The target is a bacterial cupin domain-containing protein.

Target sequence: MEYSLIHKINKQKIEGKVFIKDAIDATGTEISFNSLAPKAEQPYFHIHKKNEETYIILKGYGYFQVDGNCFEIKEGSVIRVAPSGIRGIKNNSDETMIYIVIQSKENSLEEHTTDDGERVSFDPKW

Starting minibinder sequence: NEPEEAALKNIKQNSGSYLRQDYPPDAVQYAEASVEFGKRRGYSPEMIAKMEEAQRLVEEEVARRQ

Computed backbone of the complex, before any changes:
């Protein structure tokens, strides 16, 4: 399957956690849309055994913490957490915080530059 | 108070999301973690009871689906 597409994010409530890996048949990452109610915090700290996580804040502001190192986060903040990092997140805003979490196996990126990319001549179909 | 109400709302939003996506164990685990969080934070007995009721409703819905 060359690609897959869902529009469910546009139709779903911006509440709770929404997994999209199965909907798009992703094999290299697990991607979720996540939310925290106004002034709420995730009710646990956690780690992963193998996978790293990248958090991308889309709406709201608050705090993020890794191994006791606490810092502010806001719309546009991007946080990478190594598997063993004890992480937590808190919404300190008066609105629902919305963020993306991308989980992938640590050290799985074959190329971290544009070297894996290749230009292809093709006619647009729009 | 505001933090306690936020925690209760957060249970309903997140466990509900897990249920809508058919992740029953995650829904229960989230509710359980939230109640434990409230107890550890010293939330009022009244609020703990509300959070435990929310947990019970999640567990009932999961059992109903089996």
């Amino acid at each position: 399957m060359e690609y897959s597409l869902i529009h469910k994010i546009n139709k779903q409530k911006i509440e709770g956690k929404v997994f999209i890996k199965d909907a798009i048949d992703a094999t290299g990452t697990e991607i979720s849309f996540n939310s925290l109610a106004p002034k709420a915090e995730q009710p646990y700290f956690h780690i992963h055994k193998k996978n790293e996580e990248t958090y991308i804040i889309l709406k709201g502001y608050g705090y993020f913490q890794v191994d006791g190192n606490c810092f502010e986060i806001k719309e546009g903040s991007v946080i990478r957490v190594a598997p063993s990092g004890i992480r937590g997140i808190k919404n300190n805003s008066d609105e629902t915080m919305i963020y993306i979490v991308i989980q992938s196996k640590e050290n799985s990126l074959e190329e971290h530059t544009t070297d894996d990319g290749e230009r292809v001549s093709f006619d647009p179909k729009w | 108070n505001e933090p306690e109400e936020a925690a209760l709302k957060n249970i309903k939003q997140n466990s509900g999301s897990y249920l809508r996506q058919d992740y029953p164990p995650d829904a229960v685990q989230y509710a359980e973690a939230s109640v434990e969080f409230g107890k550890r934070r010293g939330y009022s007995p009244e609020m703990i009871a509300k959070m435990e009721e929310a947990q019970r409703l999640v567990e009932e819905e999961v059992a109903r689906r089996q």

All structures and outcomes here are computed, with each substitution's effect inferred from a predicted complex rather than measured.

The first design changes binder asparagine 10 to phenylalanine, glutamine 21 to methionine and tyrosine 23 to tryptophan. Together they probably lower affinity sharply, and no reliable pose emerges. In the starting design, our baseline, Asn10 hydrogen-bonds to the target backbone at Ala37, Gln21 does so at Lys17 and Phe19, and Tyr23 rests on target Phe19. Neither phenylalanine nor methionine can replace those amide bonds, a plausible cause.

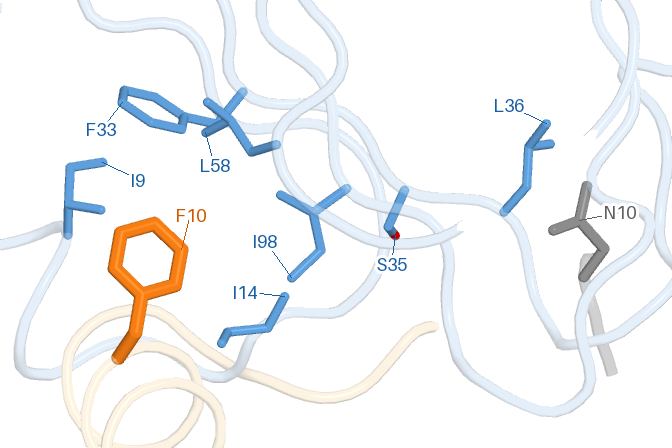
Asparagine 10 to phenylalanine on the baseline pose near target Ser35 and Leu36, with the old side chain gray, the new orange and target residues blue. Throughout, dashed lines are the polar contacts of just the one model drawn; the discussion ignores those that don't recur across predictions.

With lysine 9 to alanine and tyrosine 30 to methionine, the binder's predicted hold loosens greatly, leaving its placement uncertain. Baseline Lys9 lies against target Ala37, and Tyr30 against target Pro43 and Tyr44. Aromatic rings stack well on proline, so losing this ring may hurt, though either substitution could be responsible.

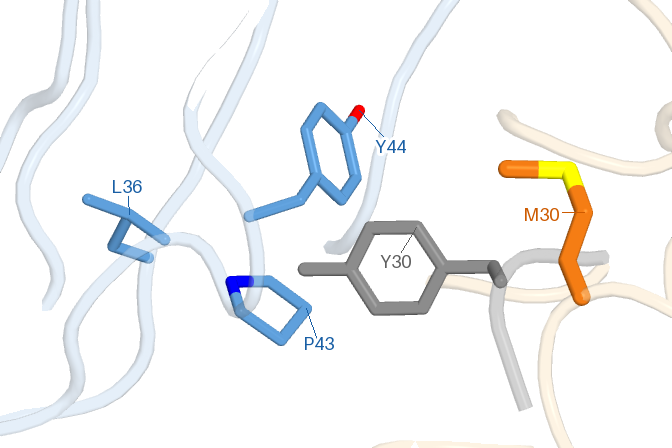
Tyrosine 30 to methionine on the baseline pose, near target Pro43 and Tyr44.

Proline 3 to phenylalanine and alanine 6 to glycine shift predicted binding favorably, and both enter the baseline. Phe3 reaches target Lys39, where proline had no steady contact. Ala6 pressed on target Lys39 and Ala40, whereas glycine only grazes that loop. Binder Asn10 gains packing on target Leu36 and Ala37, so removing the methyl group may let the first helix settle closer.

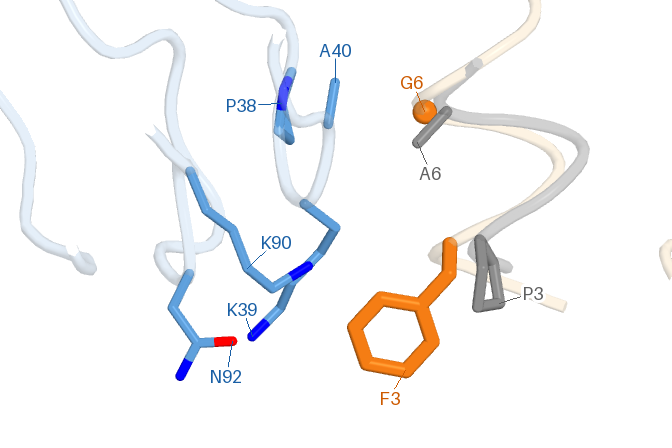
Alanine 6 to glycine and proline 3 to phenylalanine, beside target Pro38, Lys39 and Ala40.

The modelled interaction gains strength with asparagine 14 to tryptophan alone, which is carried forward. This first-helix position keeps its contact with target Gly16 and its hydrogen bond to the Ser35 backbone, while adding target Lys17, Asn34 and Gln42. The broad indole ring appears to cover surface that asparagine could not, outweighing some packing lost by binder Asn10.

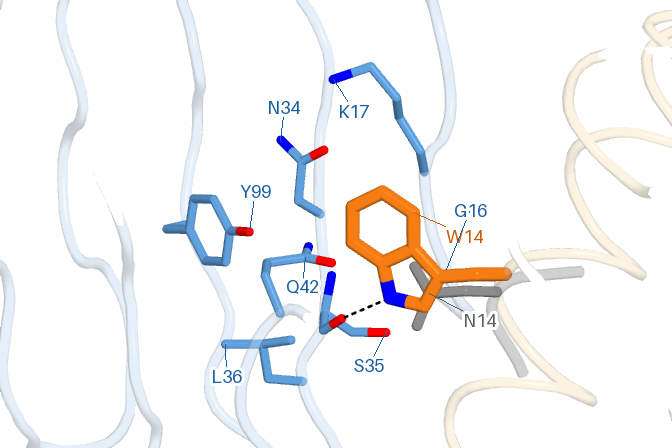
Asparagine 14 to tryptophan among target Gly16, Lys17, Asn34, Ser35 and Gln42.

Lysine 9 to leucine, tyrosine 30 to glutamine and phenylalanine 37 to tyrosine probably cut affinity steeply, with no dependable pose. In the baseline, Tyr30 hydrogen-bonds to target Gln42 and shares target Pro43 with binder Phe37. Glutamine offers polarity but no ring. However, Lys9 and Tyr30 have again changed together, so their roles remain entangled.

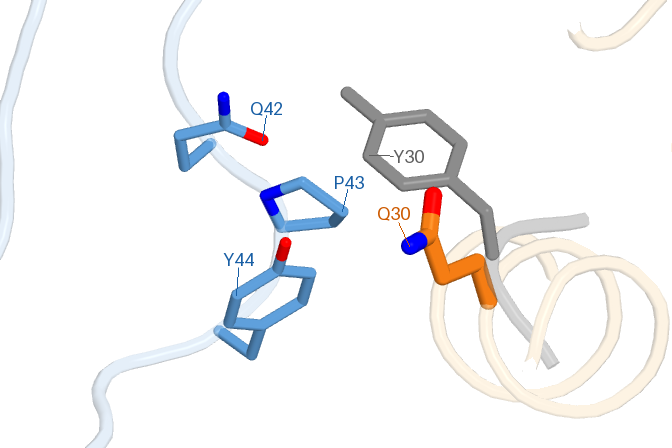
Tyrosine 30 to glutamine on the baseline pose, near target Gln42, Pro43 and Tyr44.

With glutamate 2 to alanine, proline 24 to leucine and phenylalanine 37 to leucine, the computed hold is about the same, and the baseline stands. Leu37 covers target Glu41 and Pro43 as phenylalanine did, suggesting that a ring is unnecessary here. Ala2 gives up most of glutamate's contact with target Lys39 but removes a negative charge near target Asp94. Neither residue at binder position 24 steadily touches the target.

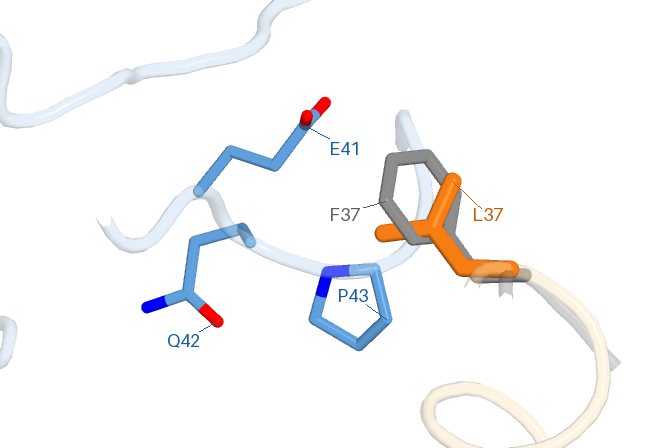
Phenylalanine 37 to leucine beside target Glu41, Gln42 and Pro43.

Glutamate 2 to aspartate leaves predicted binding roughly where it was and is not kept. The shorter acid still lies against target Lys39 and near the like-charged Asp94, so the chemistry hardly changes.

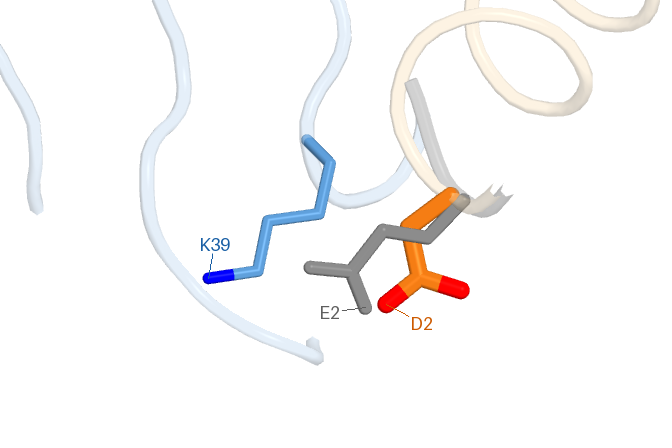
Glutamate 2 to aspartate beside target Lys39.

The design with tyrosine 30 to phenylalanine, phenylalanine 37 to leucine and alanine 54 to valine gains predicted strength and becomes the baseline. Phe30 loses the hydrogen bond to target Gln42 but packs against Gln42 and Pro43, so the hydroxyl seems dispensable. Leu37 preserves the old contacts, and binder Ala33 picks up target Tyr44. Val54, in the third helix, has no steady target contact. No single substitution can be credited.

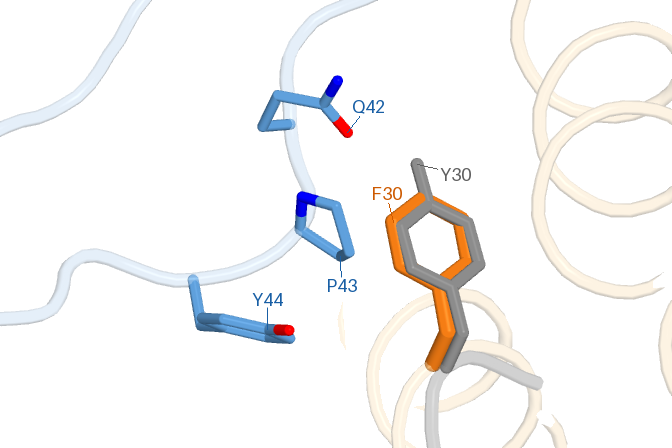
Tyrosine 30 to phenylalanine beside target Gln42, Pro43 and Tyr44.

Asparagine 10 to isoleucine and tyrosine 23 to methionine probably weaken affinity greatly, and the model finds no convincing arrangement. Baseline Asn10 now hydrogen-bonds to both target Gln42 and the Ala37 backbone, which isoleucine's side chain cannot do. Methionine also removes the ring resting on target Phe19. Either loss could matter.

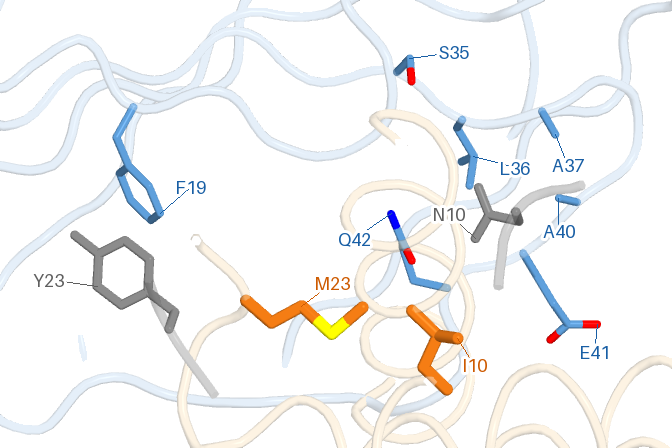
Asparagine 10 to isoleucine and tyrosine 23 to methionine on the baseline pose, with target Phe19, Ala37 and Gln42.

With tryptophan 14 to glutamine, serine 17 to tyrosine and tyrosine 18 to glutamate, the expected hold loosens drastically, and no pose is trustworthy. The design surrenders Trp14's broad coverage and replaces the ring lying on target Lys17 and Phe19 with a charge. Little Ser17 sits against target Gly16 and bonds to the Lys17 backbone, where tyrosine may not fit.

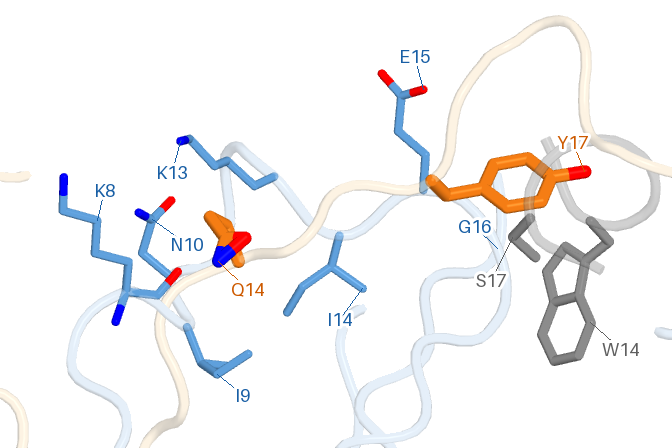
Tryptophan 14 to glutamine and serine 17 to tyrosine on the baseline pose, near target Ile14, Glu15 and Gly16.

Isoleucine 11 to methionine, serine 15 to threonine and tyrosine 43 to phenylalanine shift modelled binding favorably, and all are carried forward. None of these binder positions steadily touches the target before or after, so the contacts do not explain the gain.

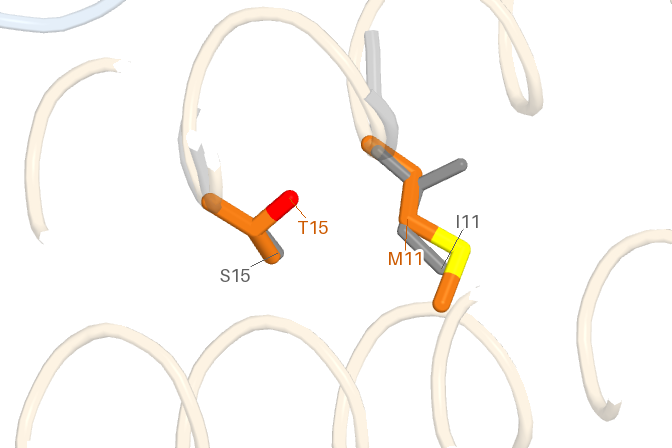
Isoleucine 11 to methionine and serine 15 to threonine, with no target residue close enough to draw.

The phenylalanine 3 to aspartate variant roughly keeps the baseline's predicted strength and is not adopted. Aspartate only brushes target Lys39, and binder Glu2 loses its contact there too. Packing on this lysine therefore seems to add little, hinting that Gly6 mattered more in the earlier pair.

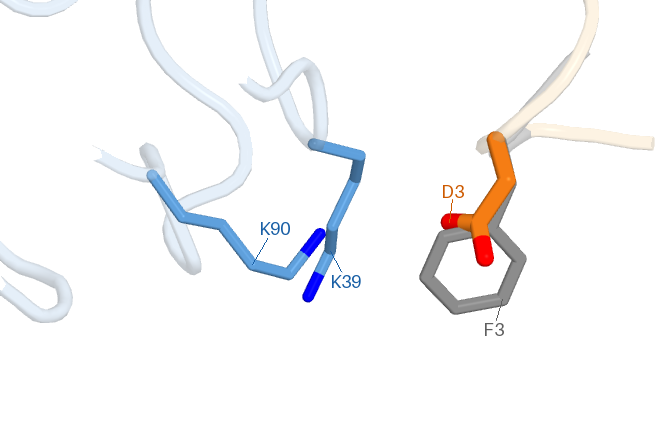
Phenylalanine 3 to aspartate near target Lys39 and Lys90.

Glutamine 21 to glutamate and phenylalanine 30 to glycine probably reduce affinity severely. Glu21 touches target Phe19 but loses the backbone hydrogen bonds to Lys17 and Phe19, as a carboxylate lacks the amide's donor group. Gly30 scarcely reaches target Pro43 and leaves Tyr44, while binder Asn10 loses its bond to target Gln42. Separate patches suffer at once, and the baseline stays.

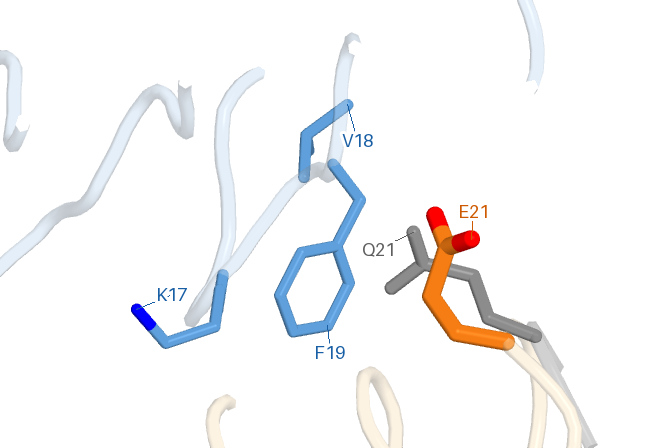
Glutamine 21 to glutamate beside target Lys17, Val18 and Phe19.

With phenylalanine 3 to glutamate, glycine 6 to alanine and methionine 11 to leucine, the predicted hold loosens, so none is kept. Glu3 loses contact with target Lys39, and position 11 stays off the interface. Ala6 again presses on target Lys39 and Ala40, while binder Asn10 loses its hydrogen bonds to target Ala37 and Gln42. Since an acid was tolerated at position 3, the restored methyl is the likelier cause, perhaps propping the helix away.

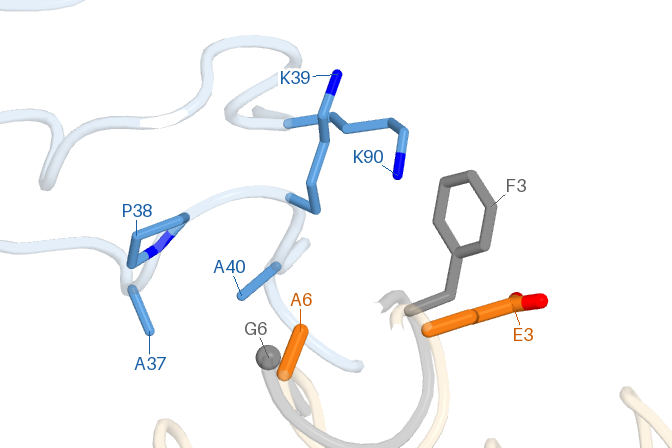
Glycine 6 to alanine and phenylalanine 3 to glutamate, near target Ala37, Lys39 and Ala40.

Serine 17 to aspartate and tyrosine 18 to leucine shift computed binding very unfavorably and are dropped. Asp17 retains serine's contact with target Gly16 and its bond to the Lys17 backbone, while Leu18 touches target Phe19 instead of Lys17. Binder Asn10 again loses its bond to target Gln42. Losing the ring along the lysine, or placing a charge against the backbone, could account for the decline.

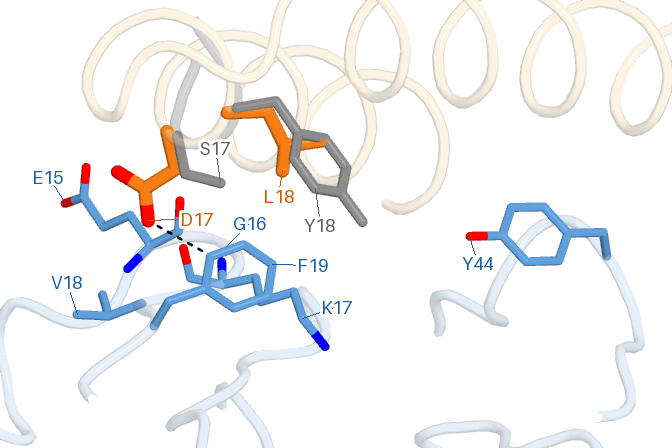
Serine 17 to aspartate and tyrosine 18 to leucine, beside target Gly16, Lys17 and Phe19.

The variant with glutamate 2 to tyrosine and phenylalanine 30 to isoleucine loses predicted strength against the baseline. Tyr2 still touches target Lys39, without the repulsion from Asp94. Ile30 still meets target Pro43 and Tyr44, but binder Asn10's bond to target Gln42 disappears. Position 2 has tolerated other changes, so suspicion falls on the branched isoleucine, which may fit less well than a flat ring.

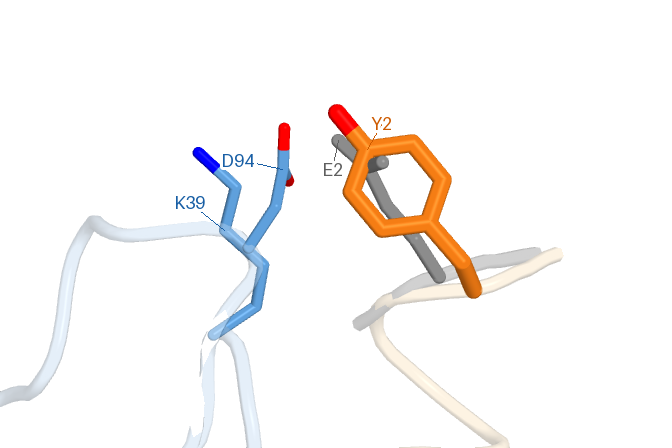
Glutamate 2 to tyrosine near target Lys39 and Asp94.

The best design is thus the baseline that gained Met11, Thr15 and Phe43, and it also carries Phe3, Gly6, Trp14, Phe30, Leu37 and Val54. Its interface is confidently modelled, and it is predicted to bind far better than the start.

Final sequence: NEFEEGALKNMKQWTGSYLRQDYPPDAVQFAEASVELGKRRGFSPEMIAKMEEVQRLVEEEVARRQ

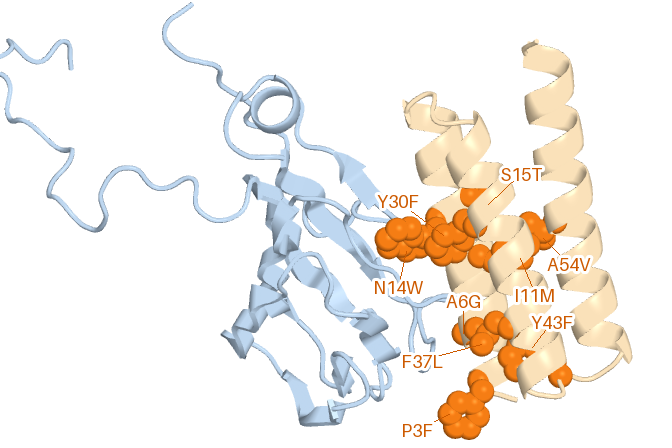
The final complex, with the target pale blue, the binder pale orange and side chains that differ from the start as orange spheres.

Along the binder's first helix, the predictions favor glycine at 6, asparagine at 10 bonding to target Ala37 and Gln42, and tryptophan at 14 spanning target Gly16, Lys17, Asn34 and Gln42. They also favor Ser17 and Gln21 for hydrogen bonds to the target backbone, with Tyr18 and the loop residue Tyr23 covering target Lys17 and Phe19. On the second helix, they favor an aromatic ring at 30 over target Pro43 and Tyr44, and leucine or phenylalanine at 37. Binder Lys9's contact with target Ala37 and Arg41's salt bridge to target Glu41 persist, though the arginine was never varied. Binder positions 2 and 3 look comparatively permissive.

The predictions disfavor added bulk at 6, hydrophobic or acidic replacements for the hydrogen-bonding amides, and removing the rings at 18, 23 or 30. These warnings rest on combined substitutions, so they are less certain than the preference for Trp14, whose predicted benefit appears in isolation.